# Designing a minibinder for a Corchorus olitorius leucine-rich repeat protein

The target is a leucine-rich repeat-containing N-terminal plant-type domain-containing protein from Corchorus olitorius, or possibly one domain of it. Its site combines an arginine-rich loop with neighboring strands bearing hydrophobic and aromatic side chains.

Target sequence: MATQSNLIVSLWYANLLLVGCFSTFVTGITMKGEETDREALLAIKSQIRHDPLGVTNSWNNSVALCRWEGIICGRRHQRVTMLDLSHKRLTSTLSPYVGNLSFLRYIDLGDNSFHGFIPPEIGRLSRLQTLVLANNSFGGTIPANLSHCSSLTWFNANRNNLVQNIPIELGDLLKLETLAVAYNNLTGELPTSLGNISTLQHIYLRENHLRGRVPETLGHLKSQSI

Starting binder, 92 residues: MSSSSSTVRYPPRPSPDAIAWLEERAAAVNGSDGRARLEVDGDRVTVSNADGSPAIRLRIEDSSVRLRPFPGADDPAVQEVLRLVLSDLFDD

In silico complex, binder last:
Amino acid sequence: MATQSNLIVSLWYANLLLVGCFSTFVTGITMKGEETDREALLAIKSQIRHDPLGVTNSWNNSVALCRWEGIICGRRHQRVTMLDLSHKRLTSTLSPYVGNLSFLRYIDLGDNSFHGFIPPEIGRLSRLQTLVLANNSFGGTIPANLSHCSSLTWFNANRNNLVQNIPIELGDLLKLETLAVAYNNLTGELPTSLGNISTLQHIYLRENHLRGRVPETLGHLKSQSI
Amino acid sequence: MSSSSSTVRYPPRPSPDAIAWLEERAAAVNGSDGRARLEVDGDRVTVSNADGSPAIRLRIEDSSVRLRPFPGADDPAVQEVLRLVLSDLFDD
């Protein structure tokens, strides 16, 4: 009786250890992905010069990552899938560490005072479907690396200070539906490679310094004003 | 910032399983002591205030989700339910 009772207790203890080991291993994998996402978001926060609404006050280790304001995680994997800081009166640059949020599908930084460059590291975001940078002060070029966002359907950088040509590489965005870069300082001609994008429905180009004709390869567009 | 004319479009394609997950979510939300309600009617999703009035309506489309706010949309209880809805819509 005592020996059987000790065996039962030992089996219970062994099962608890096994469950504990599995939980630790799963937690360890989750913590690596979560830690990568956390570090990237804290790098983004570190670039914010002015946060008058206190949006990123919740971005600290005392708050679970998936409950940070402006952050949505996926139901199952608990990785960051949406970054929404739109309309927050932020003054900031965009950290290259945004490219480490590998599960991002949606970024909206619209209607803030973001400045500096669009980081080429954005091209690491192979799951990104929506990128809204509209109504900011982003300068520099549209990075050619944006073409590596092979899932991108919606790119809106209207009303910024973007310069130089629209990269020919954007023709590689074969799922793109909307290209909106109106009210910038873009120059050169519209790349004919955009005609490779059979999904493209809307192009907004007005109020730039673009020259030349709209390529005939874009005749399928249901476009807003070009 | 937004008025009723400021319908928000979330262009990312929703998960094909999202409606089933949202129906499960609605049961959990409505069975809790929370101050907000969740109703799912096919591709139409409503987050309601405690008094039953709509606070947020979403329309699930083939390649996007449209969101329309109403009075009460900024309430913390409504925003918490919205956070869960968005988590279900845009999972991998």

All structures and outcomes here come from computation, not from an assay. Every mutation is in the binder, and each mutant is compared with the baseline, the best design so far.

## The interface edges and the binder's tail

Binder Arg9 rests on target Trp154, and Glu80 forms a salt bridge with target Arg67. Do Arg9Glu and Glu80Leu damage the interface?

Prediction: Yes, binding likely suffers, and the baseline stays. The mutant has no reliable pose. Leucine cannot keep the salt bridge, which may contribute.

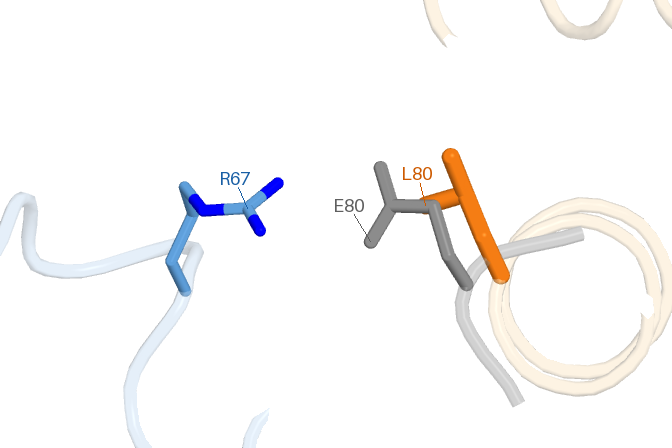
Glu80Leu near target Arg67, overlaid on the baseline pose, with the old side chain gray, the new orange and the target's residues blue. Only one of the repeated predictions is pictured each time, with dashes for its possible hydrogen bonds; the discussion ignores those that don't recur across predictions.

Arg13's backbone hydrogen-bonds to target Arg105, and Arg83 touches target Ile72 near Arg67. Asp92 contacts target Arg76, His77 and Phe103 and pairs with Arg127. What is the likely effect of Arg13Ser, Arg83Met and Asp92Gly?

Prediction: Likely a large loss in binding, with no trustworthy placement. Glycine removes an acidic side chain from a basic patch, one of several possible causes.

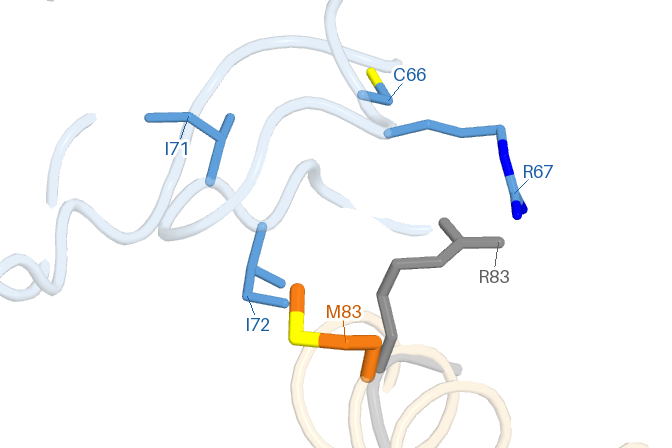
Arg83Met near target Cys66, Arg67 and Ile72, overlaid on the baseline pose.

Pro12 lies against target Tyr106 and Gln129, while Asp88 pairs with target Arg75. Can I order Pro12Asn with Asp88Asn without losing binding?

Prediction: No, binding likely drops sharply, and the pose is uncertain. Asparagine may be too polar beside Tyr106, and at position 88 it removes Arg75's countercharge.

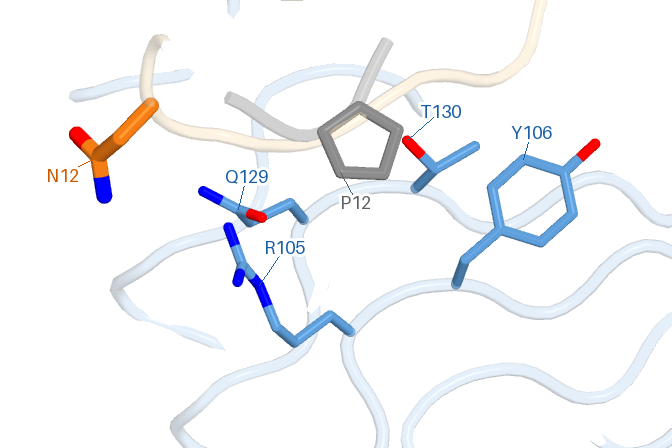
Pro12Asn near target Tyr106 and Gln129, overlaid on the baseline pose.

Arg9 touches target Trp154, and Asp92 sits by target Arg76, His77 and Arg127. Do Arg9Lys and Asp92Trp harm the interface?

Prediction: Yes, binding likely suffers greatly, with no dependable pose. Lysine keeps its position positive, so the bulky, uncharged tryptophan is the more obvious suspect.

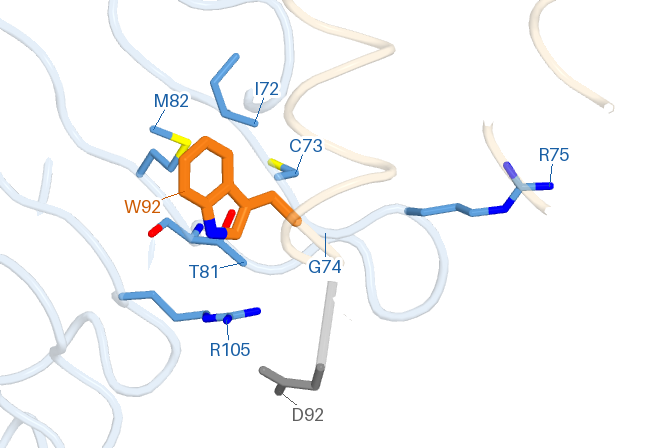
Asp92Trp near target Gly74, Arg75 and Arg105, overlaid on the baseline pose.

Arg83 lies on target Ile72. Asp91 hydrogen-bonds to the backbone of target Arg75 and Arg76 and forms a salt bridge with Arg76. What should Arg83Met with Asp91Asn do?

Prediction: Binding likely falls steeply. Without a credible pose, the cause is unclear, though both mutants containing Arg83Met fare badly.

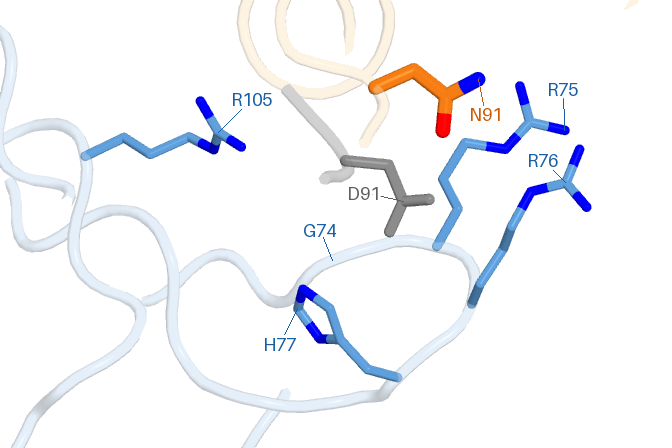
Asp91Asn beside target Arg75, Arg76 and Arg105.

Asp91 holds that same target loop, while binder Asp43 and Asn49 make no lasting target contact. Can I order Asp43Asn, Asn49Asp and Asp91Ser without risking binding?

Prediction: Yes, binding should improve, and this mutant becomes the baseline. Ser91 gives up the salt bridge but keeps hydrogen bonds to target Arg75 and Arg105. Binder Arg13 gains a hydrogen bond to target Gln129 and a salt bridge with Glu177. A small hydroxyl may fit the loop better, although the other two mutations, still out of contact, could contribute.

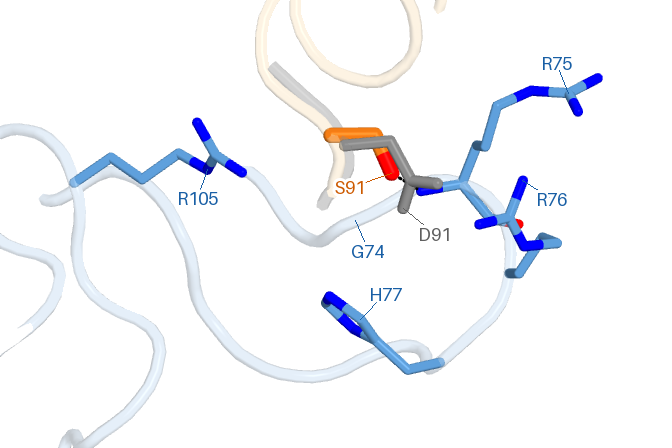
Asp91Ser beside target Gly74, Arg75 and Arg76.

## The binder's helices and flanking loops

In the third helix, Leu86 rests on target Ile72 and Asp88 pairs with target Arg75. Do Leu86Ile and Asp88Leu weaken the interface?

Prediction: Yes, binding likely suffers badly, and no clear pose emerges. Both neutral replacements for Asp88 accompany large losses, suggesting that its charge matters.

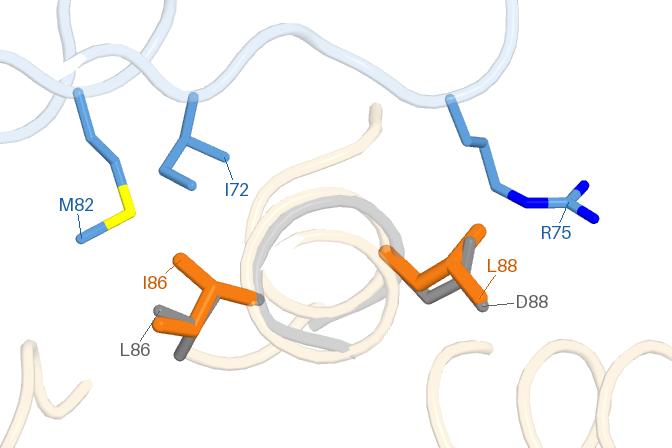
Leu86Ile and Asp88Leu near target Ile72 and Arg75, overlaid on the baseline pose.

Arg13 now contacts target Gln129 and Glu177, and Asp92 pairs with target Arg105 and Arg127. What is the likely effect of Arg13Tyr and Asp92Glu?

Prediction: Likely a major loss in binding, with the placement unresolved. Tyrosine cannot form Arg13's salt bridge, and glutamate may be too long despite keeping the charge.

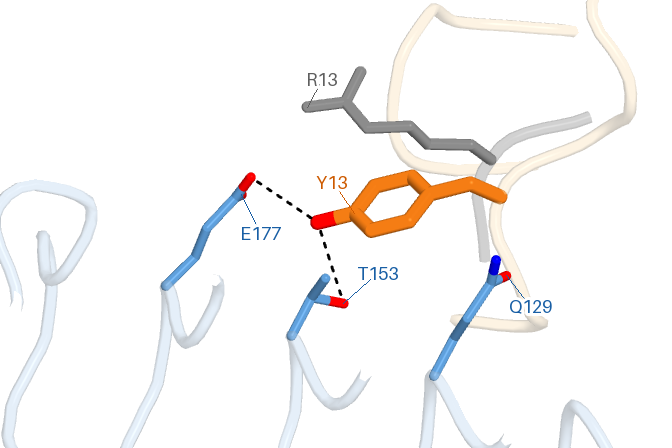
Arg13Tyr near target Gln129, Thr153 and Glu177.

Glu24 pairs with target Arg75, and Glu80 with target Arg67. Arg83 hydrogen-bonds to target Cys66's backbone and touches Arg67 and Ile72. Can I safely order Glu24Asp, Glu80Ile and Arg83Leu?

Prediction: No, binding likely drops a long way, leaving no convincing pose. Hydrophobic side chains at 80 and 83 cannot make those polar contacts, and Asp24 may fall short of its partner.

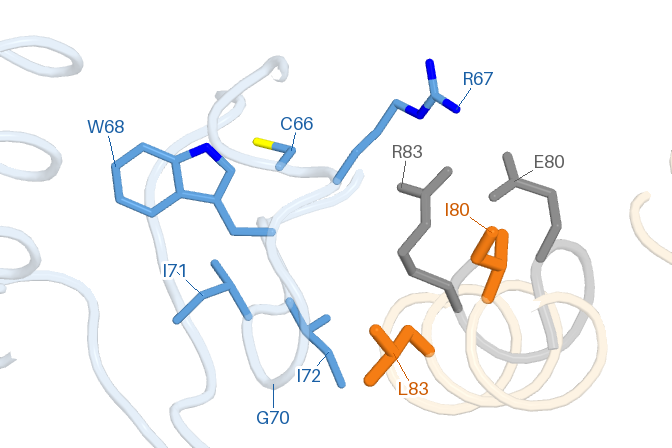
Arg83Leu and Glu80Ile near target Cys66, Arg67 and Ile72.

Trp21, in the second helix, lies against target Arg75, while Arg83 reaches target Cys66 and Ile72. Do Trp21Ile and Arg83Val damage the interface?

Prediction: Yes, binding likely suffers heavily, and the pose is unreliable. Isoleucine lacks an aromatic face for arginine, and valine probably lacks Arg83's reach.

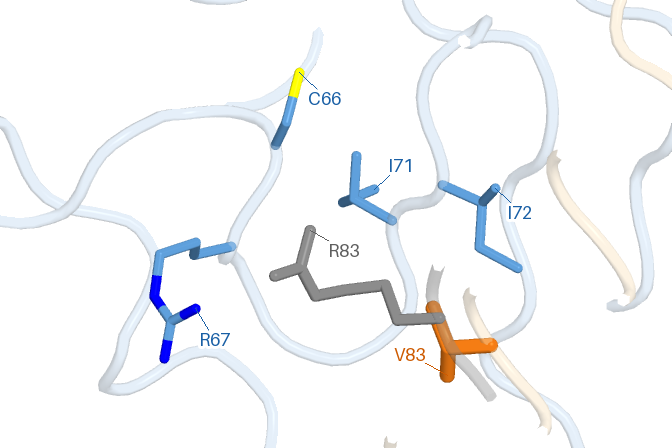
Arg83Val near target Cys66, Arg67 and Ile72.

## The target's Tyr106 patch and arginine-rich loop

Tyr10 spans target Met82 and Tyr106, and Glu80 pairs with target Arg67. What should Tyr10Ile with Glu80Ser do?

Prediction: Likely a loss in binding. Ile10 keeps only Tyr106, and Ser80 makes no stable contact. Both side chains appear too short, and serine also lacks the charge.

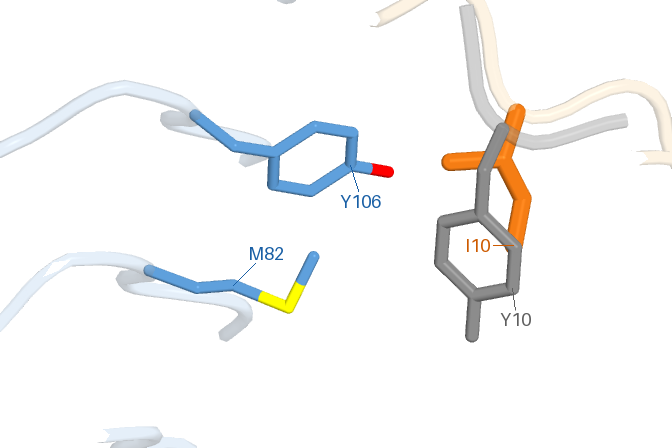
Tyr10Ile beside target Met82 and Tyr106.

Pro12 touches target Tyr106, Gln129 and Thr130, while binder Glu39 has no persistent target contact. Can I order Pro12Val with Glu39Ser without losing binding?

Prediction: Yes, binding should improve greatly, making this the baseline. Val12 contacts target Arg105, Tyr106 and Gln129, while Ser39 stays off the interface. Binder Pro11's backbone gains a hydrogen bond to target Thr130, and Phe90's switches from target Arg105 to Thr81, though Arg13 loses target Glu177. Valine may let the loop settle while staying hydrophobic, but its effect is not isolated.

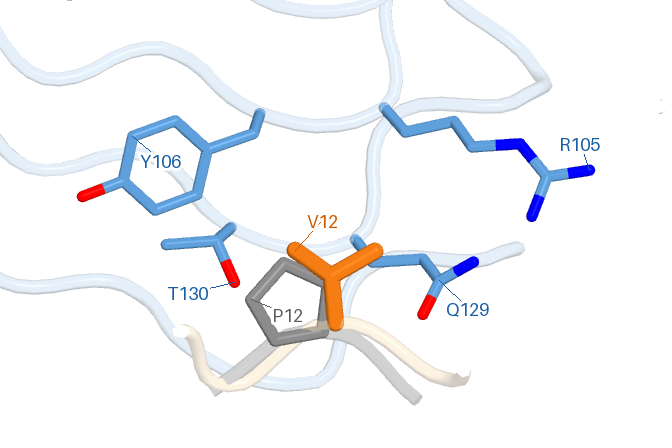
Pro12Val beside target Arg105, Tyr106 and Gln129.

Phe90 contacts target Thr81 and Met82, and Ser91 contacts target Gly74, Arg75 and Arg105. Do Phe90Glu and Ser91Glu hurt the interface?

Prediction: Yes, binding likely suffers severely, with no settled pose. Even on this basic target, a charge probably substitutes poorly for a ring against methionine.

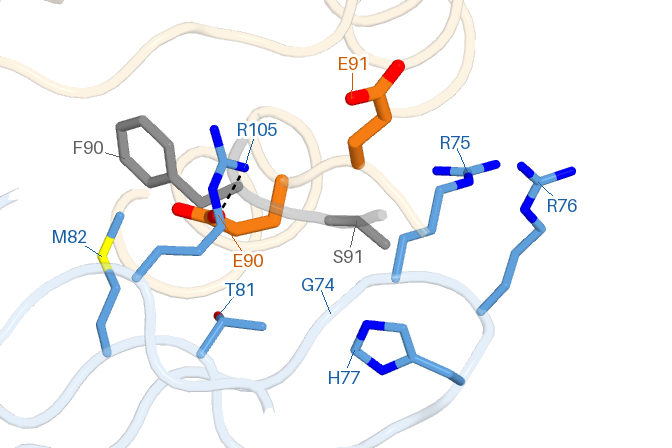
Phe90Glu and Ser91Glu near target Arg75, Met82 and Arg105.

Val12 sits on the target's Tyr106 patch, and Arg13's backbone hydrogen-bonds to target Arg105 and Gln129. What is the likely effect of Val12Leu and Arg13Leu?

Prediction: Binding likely declines. Leu12 keeps valine's partners, but Leu13 loses Gln129, and binder Phe90's hydrogen bond returns from target Thr81 to Arg105. The larger Leu12 or the loss of arginine may nudge the loop.

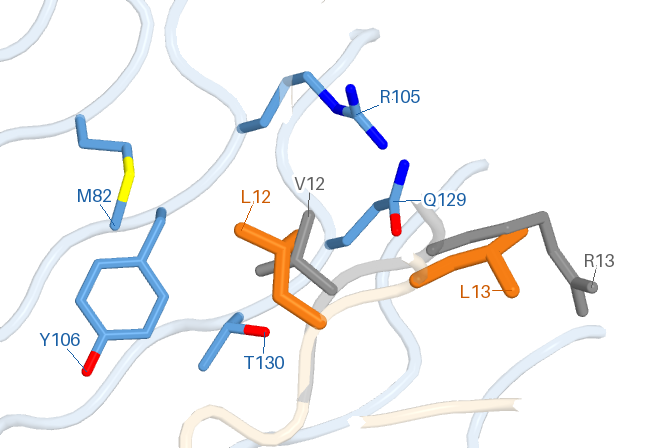
Val12Leu and Arg13Leu beside target Arg105, Tyr106 and Gln129.

Val12 touches target Arg105, Tyr106 and Gln129, and Ser91 hydrogen-bonds to target Arg75's backbone. Can I order the reversions Val12Pro and Ser91Asp and keep binding?

Prediction: No, binding likely drops sharply. The pose shifts, Pro12 misses Arg105, and binder Pro11 loses its hydrogen bond to target Thr130. Asp91 regains its salt bridge with target Arg76 and bonds to His77, but these apparently cannot compensate.

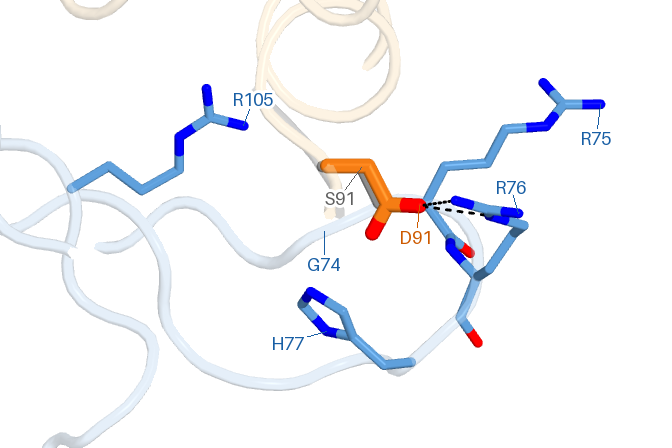
Ser91Asp beside target Arg75, Arg76 and His77.

Val12 rests on target Tyr106 and its neighbors, and Trp21 on target Arg75. Do Val12Gln and Trp21Glu damage the interface?

Prediction: Yes, binding likely suffers greatly. Gln12 adds hydrogen bonds to target Gln129 and Thr130, and Glu21 pairs with target Arg75 and Arg76. However, binder Arg13 loses its bond to Gln129, and Ser91 its bond to Arg75. New polar contacts seem not to replace the fit of valine and tryptophan.

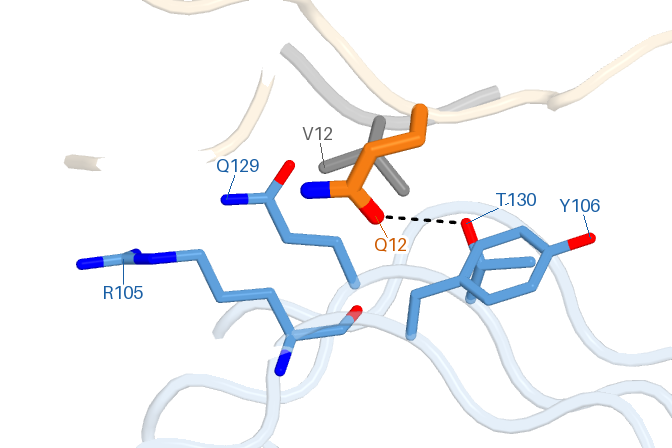
Val12Gln beside target Tyr106, Gln129 and Thr130.

Binder Ser15 and Phe70 both lie in loops without lasting target contacts. What should Ser15Asp with Phe70Leu do?

Prediction: Likely a gain in binding, and this mutant becomes the baseline. Asp15 and binder Asp17 both pair with target Arg76, which Trp21 now touches too, while Leu70 remains out of contact. Binder Ser91 loses some packing, and Asp92 its salt bridge with target Arg105. Surrounding Arg76 with acids plausibly explains the gain, though Phe70Leu may contribute.

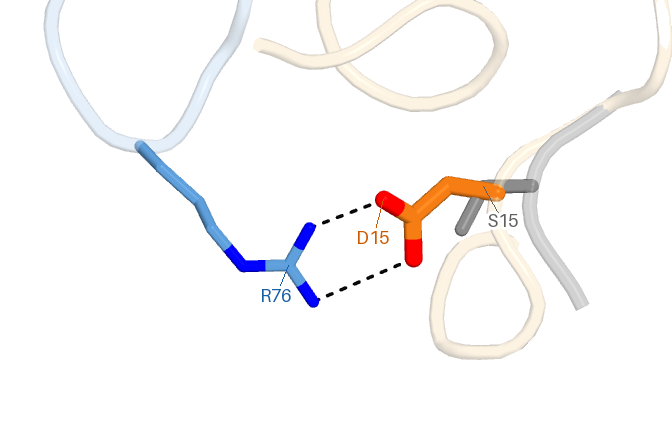
Ser15Asp beside target Arg76.

## The whole interface

This mutant is the best overall, with a confidently modelled interface and far better predicted binding than the start. It carries Pro12Val, Ser15Asp, Glu39Ser, Asp43Asn, Asn49Asp, Phe70Leu and Asp91Ser.

Final binder: MSSSSSTVRYPVRPDPDAIAWLEERAAAVNGSDGRARLSVDGNRVTVSDADGSPAIRLRIEDSSVRLRPLPGADDPAVQEVLRLVLSDLFSD

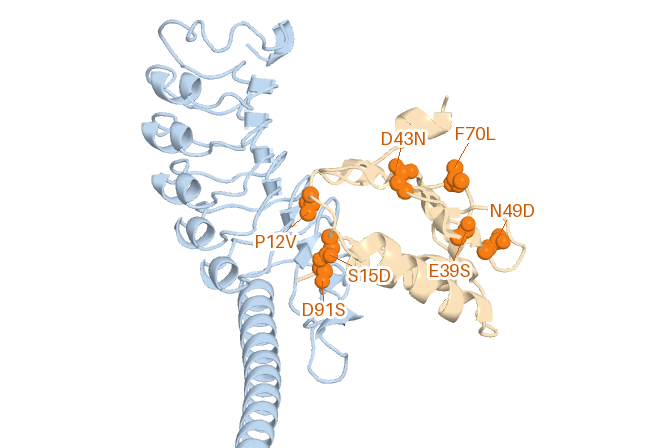
The final complex, with the target pale blue, the binder pale orange and side chains that differ from the start as orange spheres.

Every mutant combines mutations, so preferences at single positions are inferences. The predictions favor acidic binder residues facing the target's arginines: Asp15 and Asp17 at Arg76, Glu24 and Asp88 at Arg75, and Glu80 at Arg67. Along the target's arginine-rich loop, they favor small hydroxyls at binder positions 87 and 91, followed by Asp92.

They also favor aromatic binder residues, with Tyr10 and Phe90 on target Met82 and Trp21 on Arg75 and Arg76. Compact, hydrophobic Val12 suits target Tyr106, flanked by backbone hydrogen bonds from binder Pro11 and Arg13. Binder Arg83 and Leu86 cover target Ile72.

The predictions argue against neutralizing the acids at binder positions 80, 88 and 92, replacing Arg13 or Arg83, or trading the aromatic rings and Val12 for extra polar contacts.